# Mutating a nanobody against a PqqD family protein

A tyrosine projects from a strand of the target, a PqqD family protein from Victivallales, beside helices that carry both hydrophobic and acidic side chains. The starting binder, a 126-residue nanobody, spans this site with all three CDR loops. Every structure and change in binding described here is a computational prediction rather than an observation.

Target sequence: MTRAGFSAIYRDEKEIGAILFNAETGESYGLNPVAKAIWEGASAGVGREGIFEMLRQRFAGVPESARNDIDELINMLLNKGFLQNVPENNGGI

Starting nanobody: QVQLVESGGGLVQAGDSLRLSCAASGRTDSIYTMAWFRQAPGKEREFVAAIRSVSGRTFYADSVRGRFTISKDNAKNTVNLRMNSLKSEDTAIYYCAATLQIKLGYPGSPEYYDYWGQGTQVTVSS

Computed backbone of the complex, before any changes:
Amino acid sequence: MTRAGFSAIYRDEKEIGAILFNAETGESYGLNPVAKAIWEGASAGVGREGIFEMLRQRFAGVPESARNDIDELINMLLNKGFLQNVPENNGGI
Amino acid sequence: QVQLVESGGGLVQAGDSLRLSCAASGRTDSIYTMAWFRQAPGKEREFVAAIRSVSGRTFYADSVRGRFTISKDNAKNTVNLRMNSLKSEDTAIYYCAATLQIKLGYPGSPEYYDYWGQGTQVTVSS
């Protein structure tokens, strides 16, 4: 499962999305509302399929191909240090 | 804070090949997607091709699929458009575009992009 990377800074921009900043590298990205929802899920430890199902509940017209977009985004965020992999360890919920 | 400069446009004959380049400067390490659009006289700007900076995933308009290839040179912060089998219908000003915003879905809308170059003219004579 994933959580926010140690150096990741998140700024909520409400309806228009969010900003991610890596304090270690200085890299910064804007997130639109859908990308923000993916970040929120992944940083809370929700898996890729759970994020896909959440998106289908929250947004209209989410296609099956969004699974590829979610995977691509999570891998990019891991690569850039905005997310990190963590072992499952928190007492079973 | 990204600047984009296109080059490589010119006058060519139908059937020819041409290579466009887009040099990015500024906050290039934060670019999410780069793309090419084109605009013919009297028409709206239309999507040509896009590439995700990190994954390298590519997207093409149907009108150019199989003839054009978008690629990225990470060492030079450039995106190239190799255009083969050019037709008179490809005559247009070609614009480079970029966004620093992570968005999902098809990147073919001009509203997807925050930064634009000034364009380079491609003219294909028949």
């Amino acid at each position: 499962m994933t959580r926010a990377g140690f150096s990741a800074i998140y700024r909520d921009e409400k309806e228009i999305g969010a900003i991610l900043f890596n304090a270690e590298t200085g890299e910064s990205y804007g997130l639109n509302p859908v990308a923000k929802a993916i970040w929120e899920g992944a940083s809370a430890g929700v898996g890729r399929e759970g994020i896909f199902e959440m998106l289908r509940q929250r947004f209209a017209g989410v296609p099956e191909s969004a699974r590829n977009d979610i995977d691509e985004l999570i891998n990019m965020l891991l690569n850039k240090g905005f997310l990190q992999n963590v072992p499952e360890n928190n007492g079973g919920i | 804070q990204v600047q984009l400069v296109e080059s490589g446009g010119g006058l060519v004959q139908a059937g020819d090949s041409l290579r466009l380049s887009c040099a990015a400067s500024g906050r290039t390490d934060s670019i999410y997607t780069m793309a090419w659009f084109r605009q013919a006289p009297g028409k709206e700007r239309e999507f040509v091709a896009a590439i995700r900076s990190v994954s390298g995933r590519t997207f093409y308009a149907d009108s150019v699929r199989g003839r054009f290839t978008i690629s990225k040179d990470n060492a030079k912060n450039t995106v190239n458009l190799r255009m083969n089998s050019l037709k008179s219908e490809d005559t247009a000003i070609y614009y480079c575009a970029a966004t620093l915003q992570i968005k999902l879905g098809y990147p073919g809308s001009p509203e997807y992009y925050d930064y634009w170059g000034q364009g380079t003219q491609v003219t294909v004579s028949s």

Numbering runs sequentially along each chain, not by an antibody scheme. Each round mutates the working design, the best so far, and is judged against it.

## Round 1: S55→D

Binder S55, in CDR2, hydrogen-bonds to and rests against target E72. S55→D is expected to lower affinity. The aspartate finds no steady partner, and binder R57 loses its salt bridge to target D69. Repulsion from the glutamate is the likely cause.

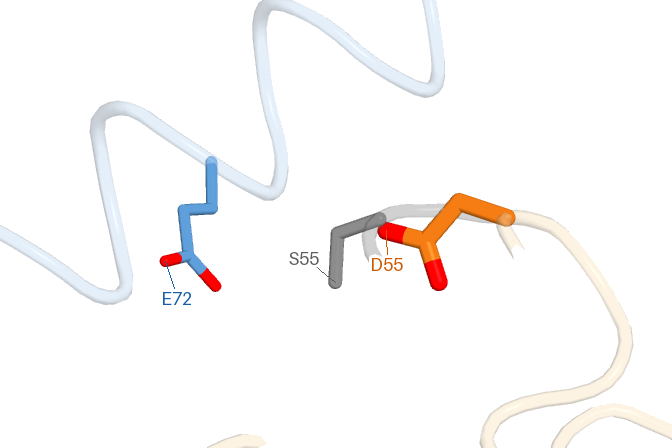
S55→D beside target E72, with the old side chain gray, the new one orange and target residues blue. In every panel, a dashed line is a polar contact in that particular model; the text goes by what most predictions agree on, which may be fewer bonds.

## Round 2: D29→S

In CDR1, binder D29 lies near the like-charged target E27, while its backbone hydrogen-bonds to target Y29. The D29→S variant is predicted to keep the strength of the working design. Serine touches E27 and retains the backbone bond, so removing the charge alone seems to gain nothing. D29 stays.

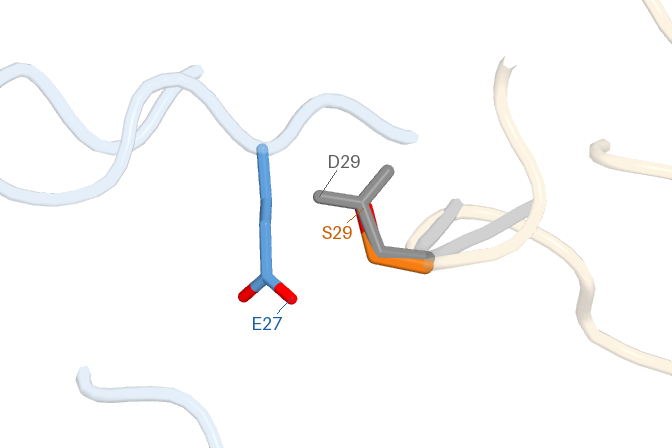
D29→S beside target E27.

## Round 3: I102→F

Binder I102, in CDR3, nestles among target Y29, L31, A35, L73 and M76, and its backbone pairs with those of G30 and N32. The I102→F variant is probably a far weaker binder. The model cannot place it reliably, which suggests that a rigid ring is too large for this hydrophobic pocket.

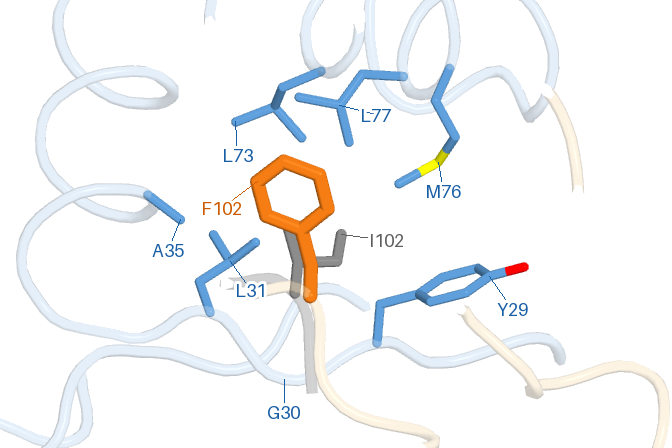
I102→F among target Y29, G30, L31, A35, L73, M76 and L77.

## Round 4: R57→S

Binder R57, in CDR2, forms salt bridges with target D69 and E72. Given R57→S, the model expects diminished binding. Serine manages a hydrogen bond to E72, apparently a poor substitute for a long, positive side chain that reaches both acids.

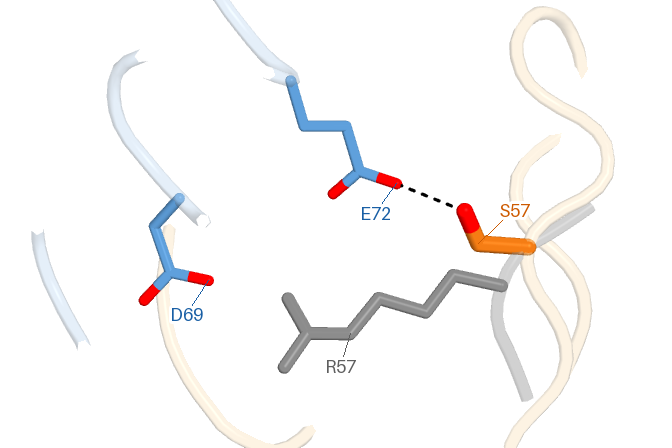
R57→S near target D69 and E72.

## Round 5: R52→S

Binder R52, also in CDR2, lies against target E72 and forms a salt bridge with it. R52→S is expected to lower affinity sharply. No dependable binding arrangement emerges, so the cause is uncertain: the arginine may supply needed charge, support the nanobody's loops, or both.

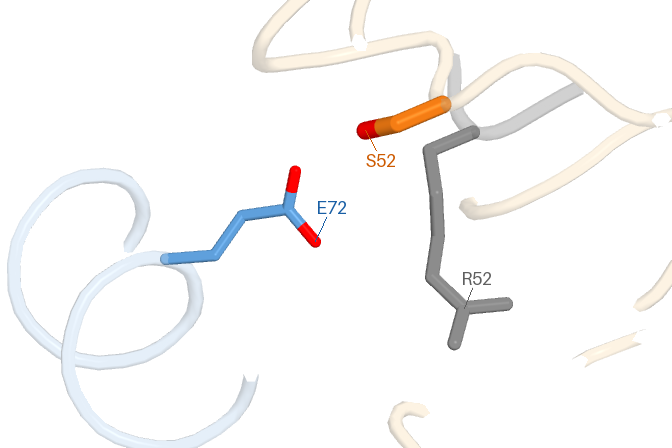
R52→S near target E72.

## Round 6: L104→I

Binder L104, in CDR3, sits against target A35, I38 and D69. With L104→I, the predicted interaction loses strength. Isoleucine trades A35 for V34, and the backbone bond between binder L100 and target G30 disappears. Branching nearer the backbone may nudge the loop out of place.

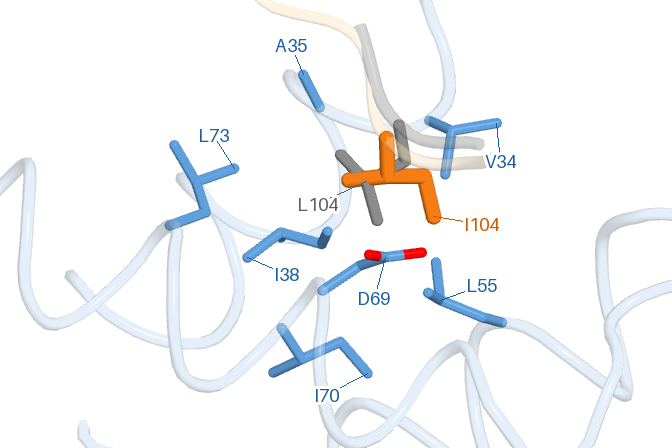
L104→I among target V34, A35, I38, D69, I70 and L73.

## Round 7: S30→Q

Binder S30, in CDR1, hydrogen-bonds to the backbone of target S28. Versus the working design, S30→Q probably gives the weaker binder. Glutamine hydrogen-bonds to target S28 and the G26 backbone and touches E27, but binder Y32 leaves target Y29 and binder L100 loses its bond to G30. The longer side chain seems to gain local contacts at its neighbours' expense.

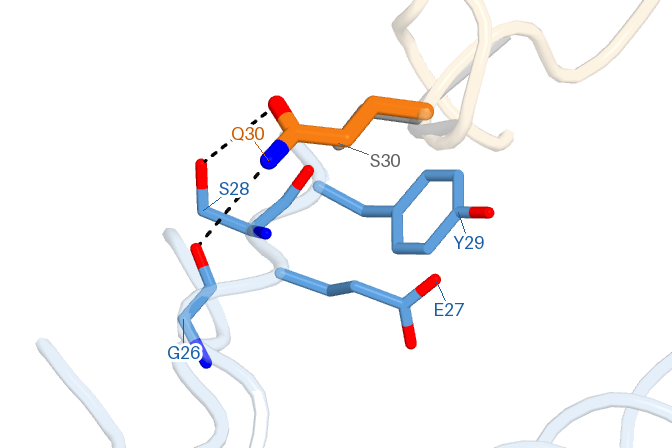
S30→Q along target G26, E27, S28 and Y29.

## Round 8: S30→T

Threonine keeps the hydroxyl with which binder S30 reaches the target S28 backbone, and adds a methyl group. The model expects diminished binding. Threonine only grazes target S28 and Y29, and the same binder Y32 and L100 contacts vanish. Even this much bulk may be too much beside the strand.

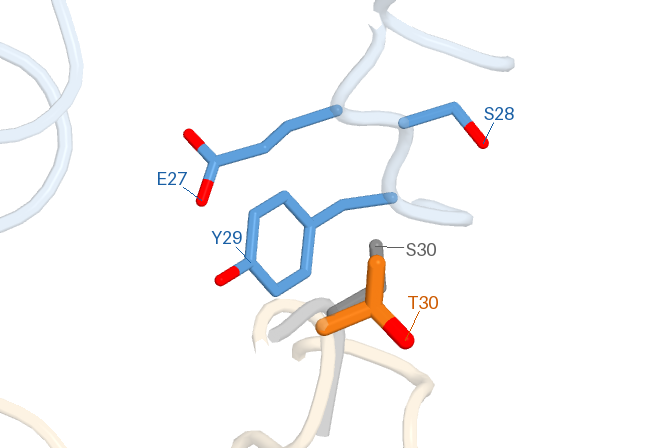
S30→T along target E27, S28 and Y29.

## Round 9: L104→D

Aspartate replaces the binder leucine that meets target A35, I38 and D69. L104→D is expected to cut affinity steeply. The model settles on no trustworthy complex, plausibly because a negative charge suits neither the hydrophobic residues nor D69.

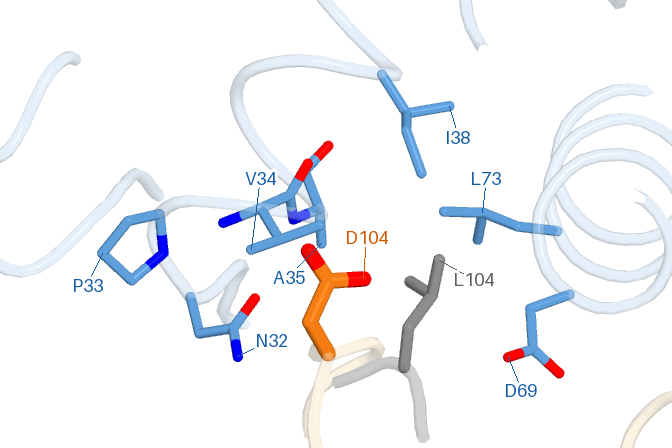
L104→D laid onto the earlier design's pose, near target N32, V34, A35, I38, D69 and L73.

## Round 10: I102→R

Arginine replaces the binder isoleucine enclosed by target Y29, L31, A35, L73 and M76. The predicted interaction loses a great deal of strength. Its geometry is unresolved, but burying a long, charged side chain in a nonpolar pocket is likely to be costly.

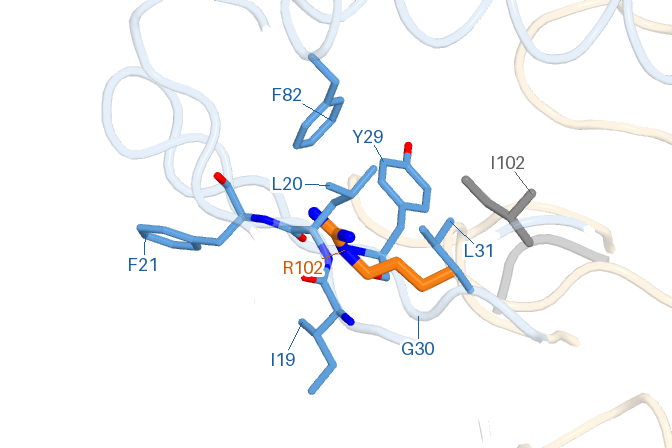
I102→R laid onto the earlier design's pose, near target F21, Y29, G30, L31 and F82.

## Round 11: K103→V

Binder K103, in CDR3, leans on target N32. The K103→V variant is probably the weaker binder. Valine still touches N32 and binder Y32 gains target M76, but binder L104 slips off A35 and R52 lies less closely against E72. Valine may disturb the loop, though the lost charge could also matter.

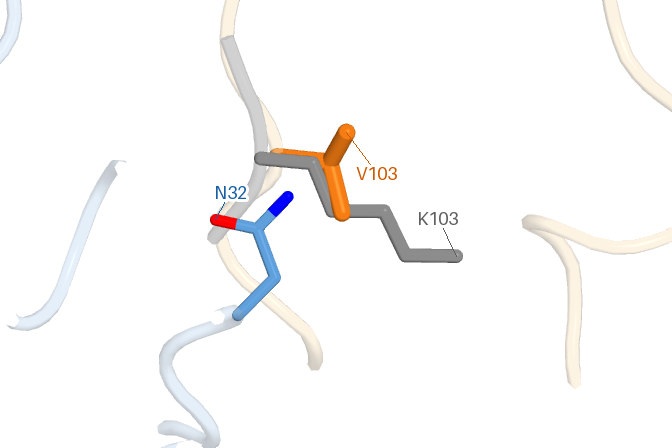
K103→V beside target N32.

## Round 12: S30→V

Valine removes the hydroxyl that binder S30 offers the target S28 backbone. Given S30→V, the model expects diminished binding. Valine touches target E27 and Y29, the binder's Y32 and L100 contacts are lost again, and I102 parts from target A35. Glutamine, threonine and valine are all larger than serine, which points to size as the shared problem.

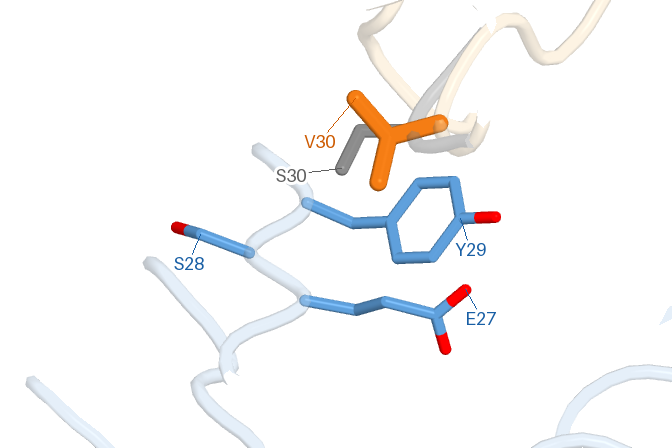
S30→V along target E27, S28 and Y29.

## Round 13: I102→Y

Tyrosine brings a ring and a hydroxyl to the pocket that binder I102 fills between target strand and helices. I102→Y is expected to lower affinity greatly. As with phenylalanine and arginine, the model finds no convincing placement, consistent with a pocket sized for a compact aliphatic group.

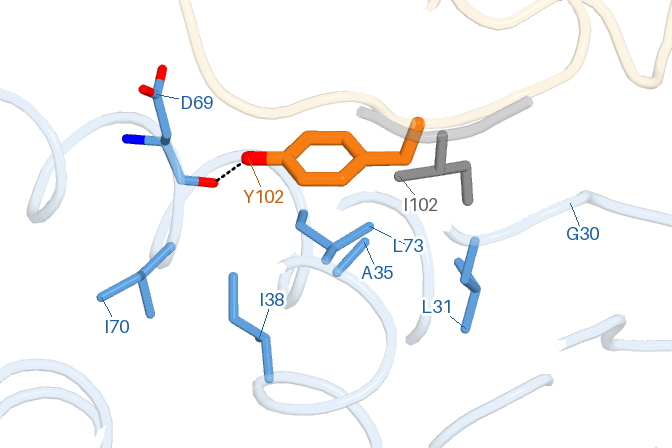
I102→Y among target G30, L31, A35, I38, D69, I70 and L73.

## Round 14: Y32→S

Binder Y32, in CDR1, rests against target Y29. With Y32→S, the predicted interaction loses much of its strength. The complex cannot be modelled with confidence; presumably serine is too small to replace the ring that covers the target's tyrosine.

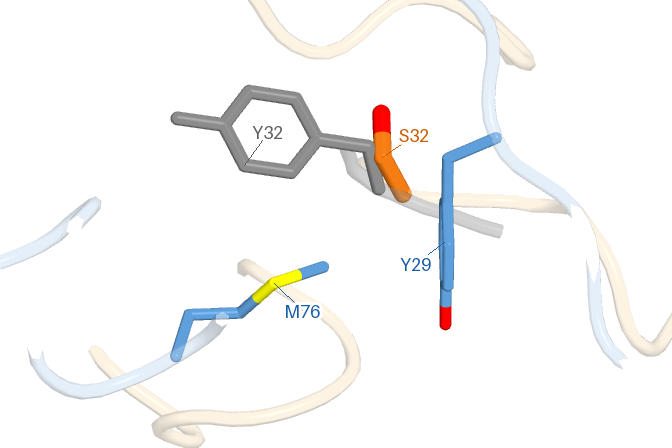
Y32→S near target Y29 and M76.

## Round 15: L100→S

Binder L100, in CDR3, meets the target through a backbone-to-backbone hydrogen bond with G30. Versus the working design, L100→S probably gives the stronger binder, and it is carried forward. The backbone bond persists, binder Y32 gains target M76, and R52 lies less closely against E72. Those shifts also accompany K103→V, so the contacts do not explain the gain.

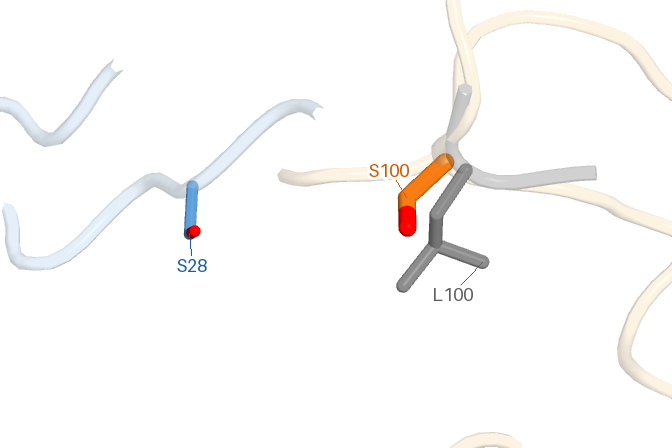
L100→S near target S28.

## Round 16: V54→I

In the working design, now carrying S100, binder V54 of CDR2 touches target M76 and N79. Given V54→I, the model expects greatly diminished binding. Isoleucine keeps M76 and exchanges N79 for K80, while binder R52 settles back against E72. The extra carbon may crowd the helix, but these modest changes do not account for so large a loss.

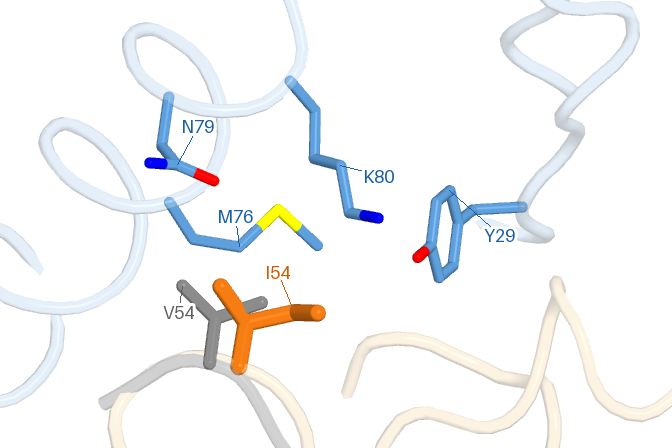
V54→I near target Y29, M76, N79 and K80.

## Round 17: D29→R

Binder D29 touches the like-charged target E27, and its backbone bonds to target Y29. D29→R is expected to raise affinity, and it joins the working design. Arginine lies against E27, and its backbone now hydrogen-bonds to target K80 as well as Y29. Since serine brought no gain on the earlier design, the benefit may come from positive charge or the added bond, although no salt bridge is modelled.

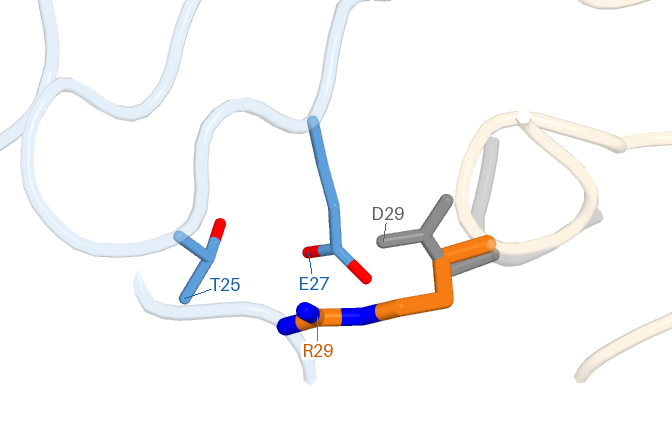
D29→R near target T25 and E27.

## The final design

The best design overall carries L100→S and D29→R. It is predicted to bind far better than the starting nanobody, and its interface is modelled with confidence.

Final nanobody: QVQLVESGGGLVQAGDSLRLSCAASGRTRSIYTMAWFRQAPGKEREFVAAIRSVSGRTFYADSVRGRFTISKDNAKNTVNLRMNSLKSEDTAIYYCAATSQIKLGYPGSPEYYDYWGQGTQVTVSS

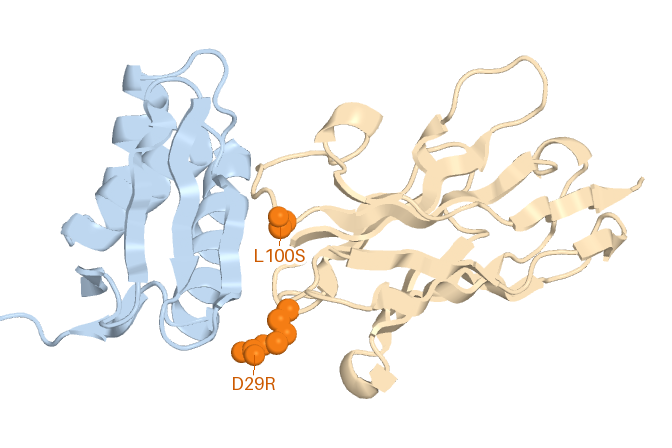
The final complex, with the target pale blue, the binder pale orange and side chains that differ from the start as orange spheres.

## What this target wants from a binder

The predictions favor a CDR3 that pairs its backbone with target G30 and N32 and sets binder I102 into the pocket of target Y29, L31, A35, L73 and M76. Avoid rings and arginine at binder position 102. Alongside it, leucine at 104 fares better than isoleucine or aspartate, lysine at 103 better than valine, and serine at 100 better than leucine.

Facing the acidic target D69 and E72, the model prefers binder R57 and a neutral S55, so avoid adding negative charge there. Binder R52 is also worth keeping, although it has no steady target contact in the final model. Against target M76 and N79, binder position 54 favors valine over the larger isoleucine.

Along the target strand, the predictions favor an aromatic binder Y32 against target Y29, a small serine at binder 30 for the S28 backbone, and arginine at binder 29 beside target E27. Avoid bulk at position 30, where new local contacts come with losses elsewhere in the interface.